The site considered here, on a helix-turn-helix transcriptional regulator from Actinotignum urinale, poses a mixed chemical problem. Aspartate and glutamate side chains lie among leucine, methionine, phenylalanine and alanine, on helices and the loops next to them. A binder has to cover the nonpolar surface without stranding carboxylates or exposed backbone groups away from water. The binder in this case is a 117-residue nanobody (VHH), numbered sequentially along its chain rather than by an antibody scheme. Nothing below has been measured: every structure and outcome is a computed prediction.

Target sequence: MTSPLTPEQHVAWALARTVRSRREDLHMSQDDLAFSAGINRSTIQCLENAVSDLKTRVPANPRLHTLFKLADALDLTIGELLKDVEEAYGGPHASIDIEIRRNK

Starting nanobody: DVQLVESGGGVVQPGGSLRLSCVASGYSLSSLFVGWYRQAPGKEREKVAHITSRGSTLYADSAKGRFTISRDESKNTVYLQMNSLRPEDTAAYYCRAILRGPPTDYWGQGTLVTVSS

Computed backbone of the complex, before any changes:
């Protein structure tokens, strides 16, 4: 029996897709991104799998500084990097919106 | 609309140097990712180097130590300085700019570089 994705998992996957899609658009390997961002290659791999650790599979929750490093290497503003992340989060009223949709 | 025009190609002997230019019109380079790519006859197009809007650079292994990408914002131009040229560098060279948002890709028409004795 599987549970629906948690909000944290939705957010982590939105970031993963953005990072992977943009990296591929720029014709960068994961090694290229790691080098350009000054981030360990294993961290890039984890981010693109939406986890902080491949063994525990805790949803990715990178530090703010890591996000800026990623944005710089991917030639994005922080807002562009997080656009889909913000949409996946659903904003400050996300739980209210979910309950309304379920009652319809 | 973004328009990219490459120039600076030509014929040069092995060990020589060339500087390629990519002039952008219709958009400020300060907001663009710009890359140089090349395609030799019968081969796939490959990235040579890129420069981000904030000036960070990345080079393909084949270019490291010999090629330098740079930007002159006052002329809205991106350069590829190519030193120690080899016959293997013979290719059509293309400038690429990536816009934020759609459409995302613009390519120049290319400039030919021939390295031969």
């Amino acid at each position: 029996m599987t549970s629906p994705l948690t909000p944290e998992q939705h957010v982590a996957w939105a970031l993963a897709r953005t990072v992977r899609s943009r990296r591929e658009d720029l014709h960068m390997s994961q090694d290229d991104l790691a080098f350009s961002a000054g981030i360990n290659r294993s961290t890039i791999q984890c981010l693109e799998n939406a986890v902080s650790d491949l063994k525990t599979r805790v949803p990715a929750n990178p530090r703010l500084h890591t996000l800026f490093k990623l944005a710089d290497a991917l030639d994005l503003t922080i807002g562009e990097l997080l656009k889909d992340v913000e949409e996946a989060y659903g904003g400050p009223h996300a739980s209210i919106d979910i309950e309304i949709r379920r009652n319809k | 609309d973004v328009q990219l025009v490459e120039s600076g190609g030509g014929v040069v002997q092995p060990g020589g140097s060339l500087r390629l230019s990519c002039v952008a019109s219709g958009y400020s380079l300060s907001s663009l990712f710009v890359g140089w790519y090349r395609q030799a006859p019968g081969k796939e197009r490959e990235k040579v180097a890129h420069i981000t809007s904030r000036g960070s650079t990345l080079y393909a292994d084949s270019a490291k130590g010999r090629f330098t990408i740079s930007r002159d914002e006052s002329k809205n131009t991106v350069y590829l300085q190519m030193n120690s040229l080899r016959p293997e560098d013979t290719a059509a060279y293309y400038c690429r700019a990536i816009l934020r948002g759609p459409p995302t890709d613009y390519w120049g028409q290319g400039t030919l570089v021939t390295v031969s004795s």

In the starting model, the nanobody's CDR1 places Phe33 against the target's Leu26 and Asp75. Framework residues Tyr37 and Lys47 hydrogen-bond and pack around the target's His27. From CDR2, His50 and Leu58 meet target Met28, Thr52 and Ser53 meet Asp75, and Arg54 pairs with Asp72. CDR3 supplies Arg96, which hydrogen-bonds to the target's His27 and Asp25 backbone, and Arg100, which reaches Asp75 and Glu80.

Each round makes a substitution in the incumbent, the best design so far, and compares the two. The starting nanobody is the first incumbent.

Round 1 tries R100Y in CDR3. The binder's Arg100 forms salt bridges with the target's Asp75 and Glu80, hydrogen-bonds to the Asp75 backbone and packs against Glu80. The calculation strongly disfavors the substitution, and the arginine stays. Tyr100 lies against target Leu76 and Glu80 but makes none of the polar interactions. The ring probably covers part of an acidic patch without giving the carboxylates a partner in return.

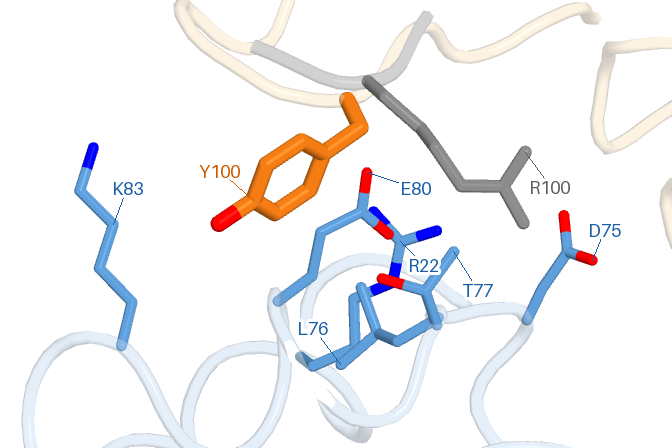
R100Y near the target's Asp75, Leu76 and Glu80, with the old side chain in gray, the new one in orange and target residues in blue. In every panel, a dashed line is a polar contact in that particular model; some don't hold up in repeat predictions, and the text doesn't count them.

In round 2 the substitution is F33K, at the CDR1 phenylalanine that rests on the target's Leu26 and Asp75. The result is a large predicted loss, so Phe33 is kept. The variant has no reliable docked arrangement from which to read contacts. A lysine near an aspartate might look attractive, but a flexible, charged chain is presumably a poor replacement for a ring that also covers a leucine.

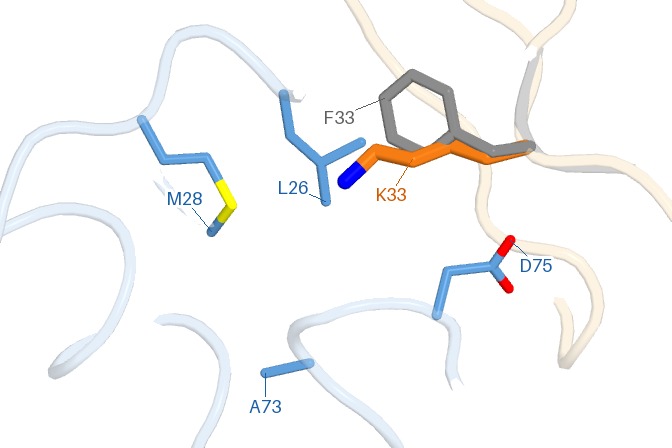
F33K, with the variant laid onto the earlier design's pose, beside target Leu26, Met28 and Asp75.

Round 3 turns to CDR2 with L58V. The binder's Leu58 packs against Met28, Asp32 and Phe35 of the target. Valine is predicted to destabilize the complex severely and is dropped. Again the model settles on no trustworthy pose. Valine is still hydrophobic, but it is a carbon shorter and branches next to the backbone, so it may be unable to fill the space that leucine occupies.

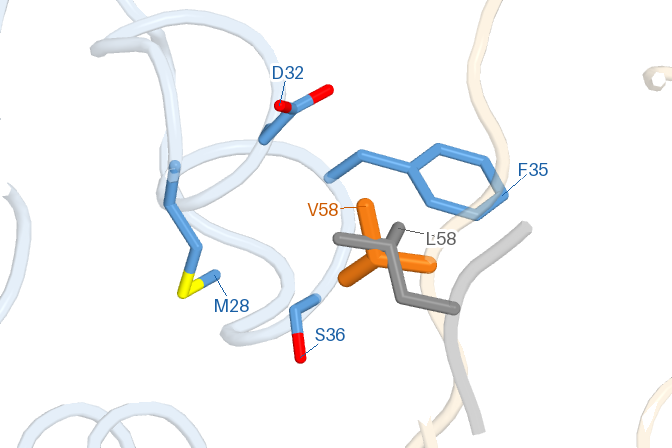
L58V with the target's Met28, Asp32, Phe35 and Ser36.

Round 4 tests R100K, replacing the arginine that bridges the target's Asp75 and Glu80 with the other strongly basic residue. This is heavily disfavored by the calculation, and the incumbent stands. Lys100 only packs on target Leu76, while the binder's Arg54 picks up a hydrogen bond to the backbone of target Ala71. Positive charge alone is evidently insufficient. A likely reason is that arginine's flat guanidinium donates hydrogen bonds in several directions across the acidic patch, a geometry that lysine's single ammonium group cannot reproduce.

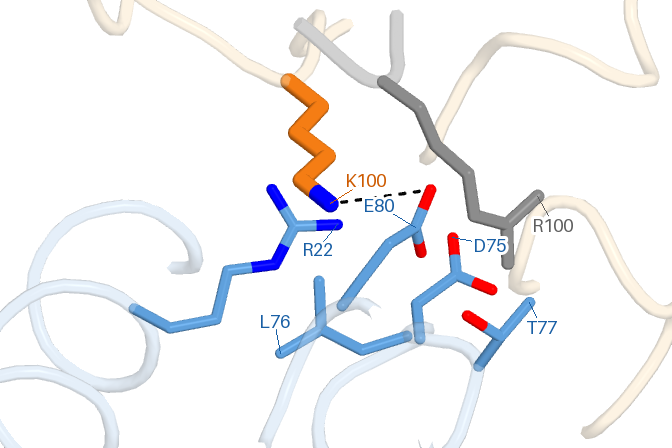
R100K shown with target Asp75, Leu76, Thr77 and Glu80.

R54Y, in round 5, replaces the CDR2 arginine that forms a salt bridge with the target's Asp72. The calculation finds essentially no difference, and the incumbent is retained. Tyr54 packs against Asp72, and the binder's Arg100 gains packing on target Asp75. Either the new packing offsets the lost ion pair, or the pair is worth little to begin with, as is common when water can reach both charges.

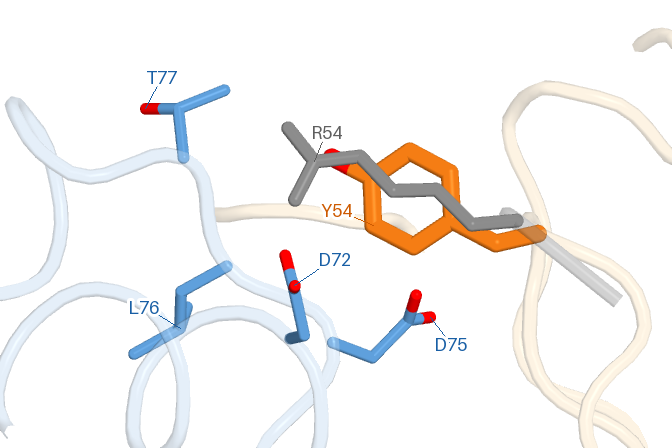
R54Y alongside the target's Asp72, Asp75 and Leu76.

Round 6 introduces S56L at a CDR2 serine that has no consistent contact with the target. The substitution is predicted to stabilize the complex, and this variant becomes the incumbent. Leu56 packs against the target's Asp72 and Ala73. The longer nonpolar side chain seems to span a gap that serine leaves open, extending the interface onto the end of a target helix.

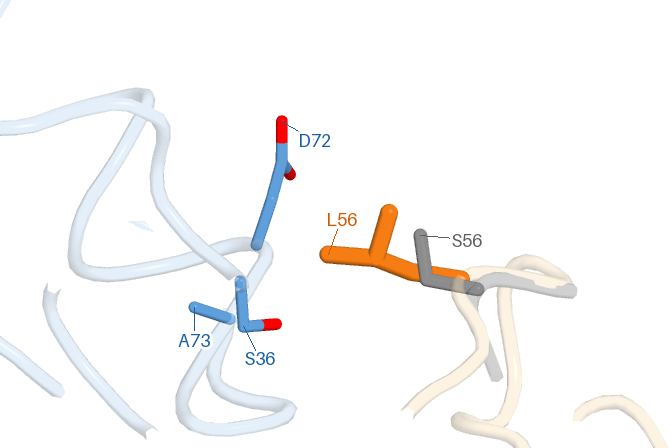
S56L with target Ser36, Asp72 and Ala73.

Round 7 applies P102R to the incumbent carrying Leu56. Pro102, in the binder's CDR3, makes no lasting contact with the target. The outcome is a predicted gain, and Arg102 is carried forward. The new residue hydrogen-bonds through its backbone to the target's Arg22. Elsewhere, the binder's Leu56 loses its packing on target Asp72, and Leu58 its packing on target Met28. Since the new bond does not use the arginine side chain, the benefit may come from removing proline, which restricts the loop's shape and lacks a backbone NH. The added charge could also suit the generally acidic site.

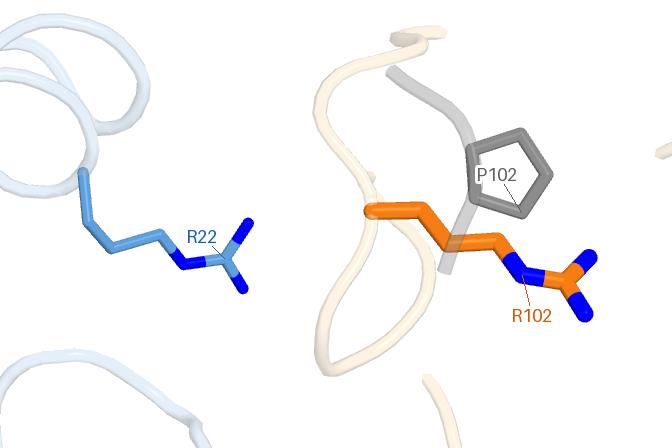
P102R near the target's Arg22, with the old binder laid onto the new pose.

In round 8, L56T alters the binder leucine that now rests on the target's Ala73. Threonine is disfavored by the calculation, so Leu56 remains. Thr56 only grazes target Ser36 and no longer packs on Ala73. Like the original serine, it is short and polar, which suggests that this position needs nonpolar reach.

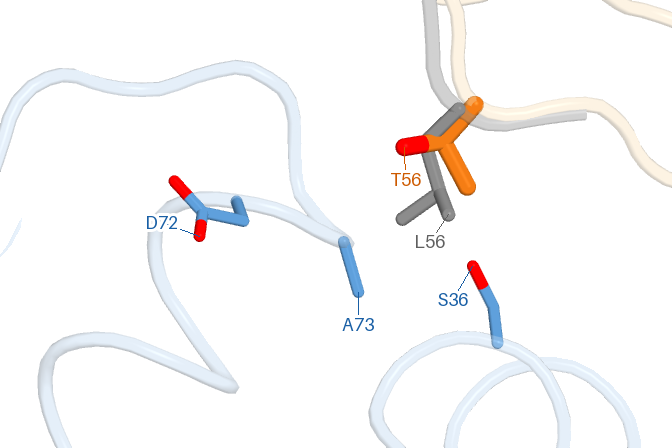
L56T among the target's Ser36, Asp72 and Ala73.

Round 9 tries R100H. In the current incumbent's model, Arg100 packs against the target's Asp75 and no longer shows its earlier salt bridges. The predicted effect is neutral, and arginine is left in place. His100 hydrogen-bonds to the side chain and backbone of target Asp75 and to Glu80, and packs on Asp75, Leu76 and Thr77. Meanwhile the binder's Arg54 loses a hydrogen bond that it has acquired to the target's Leu76 backbone. Histidine may be tolerated because it supplies polar contacts that tyrosine and lysine do not make. Those two were tried in the starting design, however, so the comparison is imperfect.

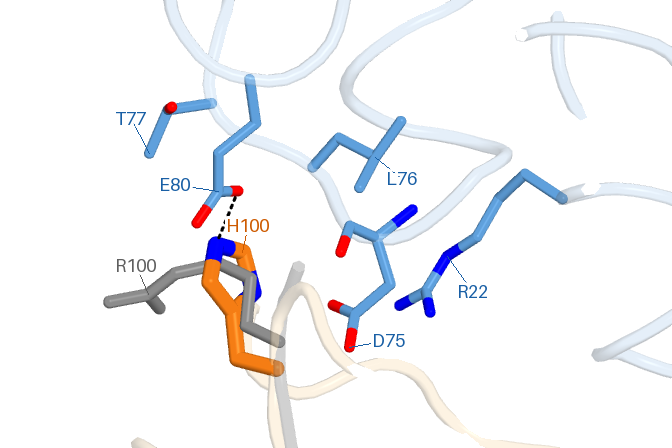
R100H with target Asp75, Leu76, Thr77 and Glu80.

The substitution in round 10 is L58D, at the binder leucine that lies against the target's Asp32 and Phe35. It brings a large predicted loss and is discarded. No dependable pose emerges, so the explanation rests on general chemistry. Aspartate removes nonpolar surface from beside Phe35 and would put a negative charge next to Asp32, and both effects are likely to be costly.

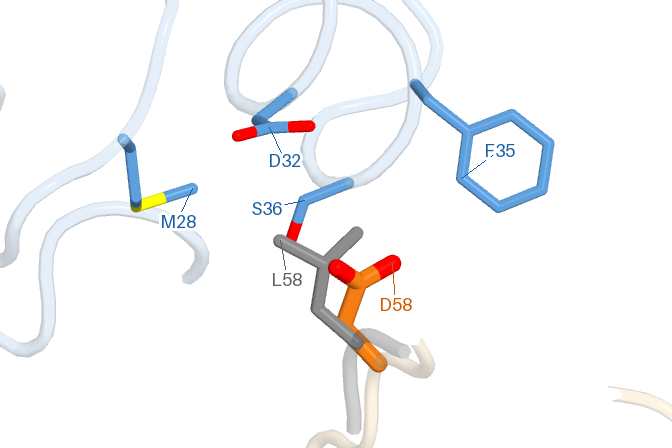
L58D in the vicinity of the target's Met28, Asp32 and Phe35.

Round 11 makes F33Q, exchanging the binder ring that covers the target's Leu26 and Asp75 for a neutral amide. The complex is predicted to be greatly destabilized, and Phe33 stays. The model cannot place this variant on the target with any certainty. Because uncharged glutamine fares badly just as lysine does, the shared problem is probably the loss of a broad hydrophobic ring. Other aromatic residues are untested here.

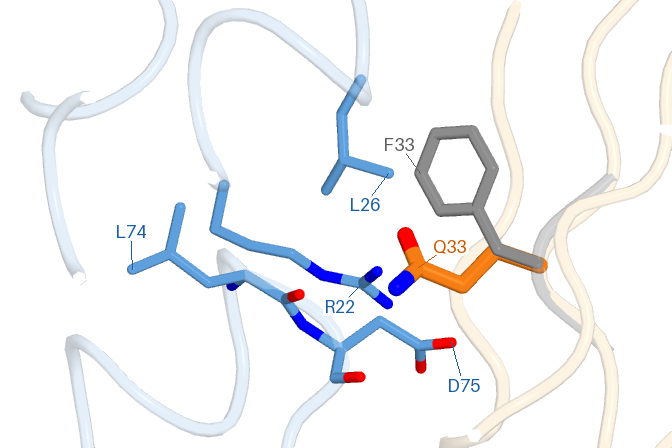
F33Q, with the variant overlaid on the earlier design's pose, near target Leu26, Leu74 and Asp75.

Round 12 repeats R54Y, this time with Leu56 and Arg102 present. The binder's Arg54 now both pairs with the target's Asp72 and hydrogen-bonds to the Leu76 backbone. Once more the calculation shows no clear preference, and the incumbent holds. Tyr54 keeps the bond to Leu76 and packs on target Asp72, Asp75 and Leu76, while the binder's Leu56 shifts from target Ala73 to Asp72. A longer list of contacts does not in itself amount to a predicted gain.

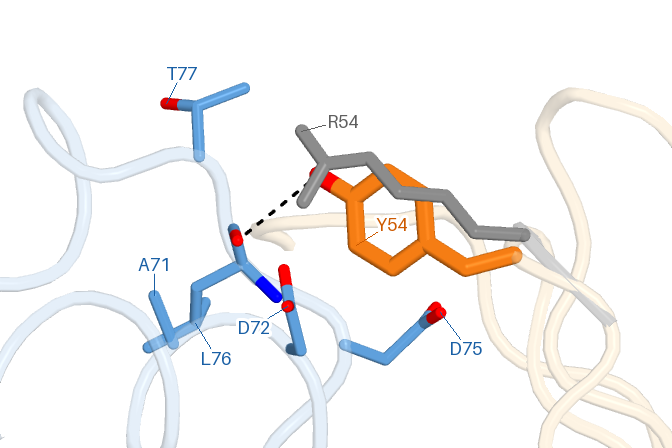
R54Y with the target's Asp72, Asp75, Leu76 and Thr77.

R102K follows in round 13, at the CDR3 residue whose backbone hydrogen-bonds to the target's Arg22. Predicted stability is about unchanged, and Arg102 is retained. Lys102 makes the same backbone bond, as expected if the guanidinium itself is unimportant. Both residues are basic, though, so this round cannot separate the effect of charge from that of removing proline.

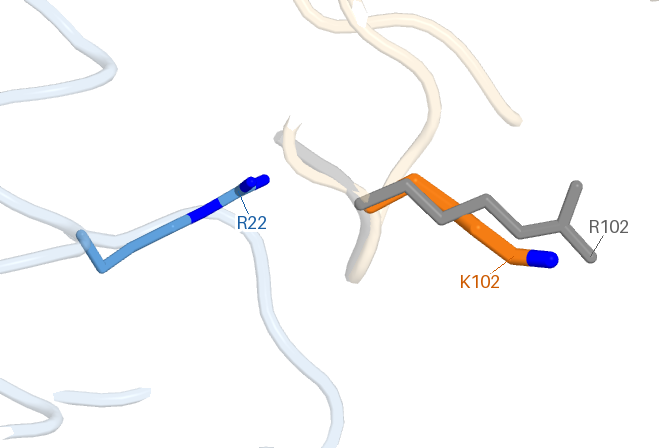
R102K beside target Arg22.

Round 14 examines I98L in CDR3, where the binder's Ile98 only brushes the target's Arg22, Asp25 and Leu26. The calculation favors leucine, and the variant takes over as incumbent. Leu98 packs against target Leu26, the same residue that the binder's Phe33 covers. The two isomers have the same size and similar hydrophobicity, so shape is the likely cause. Moving the branch one carbon outward appears to bring the methyl groups into closer contact.

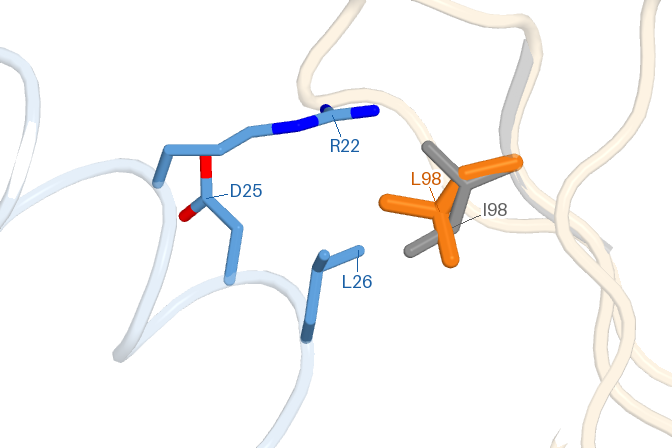
I98L with the target's Arg22, Asp25 and Leu26.

Round 15 makes the opposite exchange in CDR2, L58I, at the leucine packed on the target's Asp32 and Phe35. This gives a predicted loss, though a milder one than valine or aspartate gave in earlier designs, and Leu58 is kept. Ile58 still touches both target residues and adds Ser36, and the binder's Leu56 regains contact with target Asp72. These contacts do not explain the loss. Taken with valine, the result hints that branching next to the backbone fits poorly here.

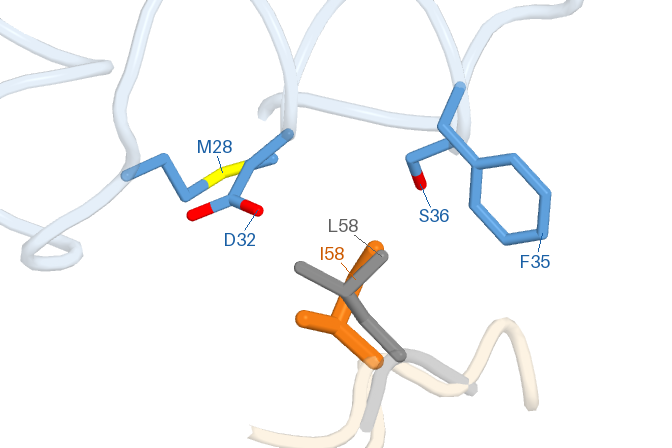
L58I shown against target Asp32, Phe35 and Ser36.

In round 16, L99M changes a CDR3 leucine that has only marginal contact with the target's Arg22. The calculation registers neither gain nor loss, leaving the incumbent as it is. Met99 is just as peripheral. Unlike its neighbor at position 98, this side chain seems to have little target surface within reach.

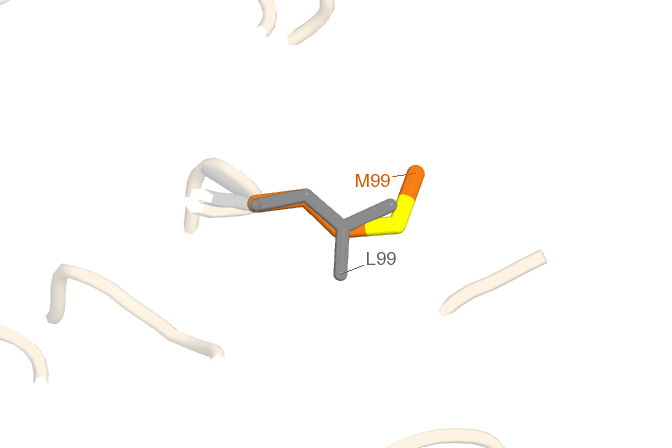
L99M, with no target residue close enough to be drawn.

Round 17 tests R54Q at the binder arginine that engages the target's Asp72 side chain and Leu76 backbone. The variant is predicted to be about as stable as the incumbent and is not adopted. Gln54 gives up both interactions and only skims target Asp75, while the binder's Arg100 gains packing on target Thr77. Together with the tyrosine results, this suggests that the salt bridge to Asp72 contributes little.

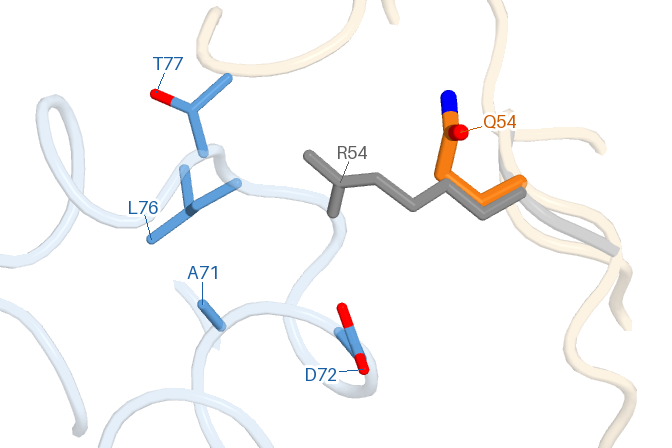
R54Q near the target's Ala71, Asp72, Leu76 and Thr77.

Round 18 tries L56M, where the binder's Leu56 sits on the target's Ala73. The two designs come out level in the calculation, and leucine stays. Met56 packs on both Asp72 and Ala73 of the target. Methionine and leucine apparently share the length and nonpolar character that serine and threonine lack.

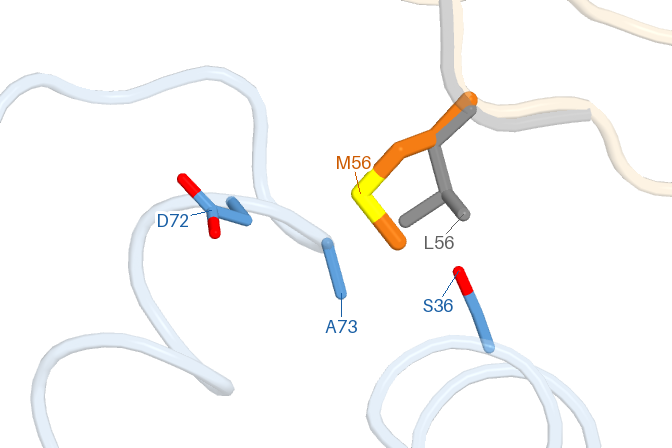
L56M with target Ser36, Asp72 and Ala73.

The best design overall is the incumbent from round 14, which carries S56L/I98L/P102R. It shows a large predicted gain over the starting nanobody, and its interface is modelled with confidence. All three substitutions fall where the original residue made little or no contact. In this model the binder's Gly101 also forms a backbone-to-backbone hydrogen bond with target Asp75, and Arg100 packs on Asp75 and Leu76.

Final nanobody: DVQLVESGGGVVQPGGSLRLSCVASGYSLSSLFVGWYRQAPGKEREKVAHITSRGLTLYADSAKGRFTISRDESKNTVYLQMNSLRPEDTAAYYCRALLRGRPTDYWGQGTLVTVSS

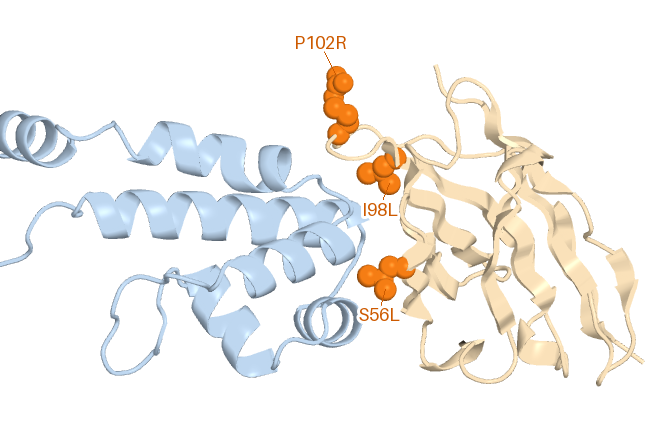
The whole final complex, with the target in pale blue, the binder in pale orange and the side chains that differ from the start as orange spheres.

For this target, the predictions favor well-fitted nonpolar side chains despite the many acidic residues. The binder's Phe33 and Leu98 cover the target's Leu26, and Leu58 lies against Phe35 and Asp32. Leucine is preferred to isoleucine at both 58 and 98. Binder position 56 does best with a long hydrophobic residue, leucine or methionine, that reaches target Ala73.

On the polar side, the predictions favor arginine at binder position 100, or histidine in the background where it was tried, facing the target's Asp75 and Glu80. At 102, arginine or lysine allows a backbone hydrogen bond to target Arg22. Binder positions 54 and 99 tolerate the replacements tested. The binder's Tyr37, Lys47 and Arg96 around target His27, His50 on Met28, and Thr52 and Ser53 on Asp75 persist in the final model, but they are never varied, so their individual worth is unknown.

The calculations argue against lysine or glutamine at binder position 33, short polar residues at 56, beta-branched or acidic residues at 58, tyrosine or lysine at 100, and proline at 102. A nearby carboxylate on the target is not reason enough to add a positive charge, since shape and hydrogen-bond geometry appear to matter more.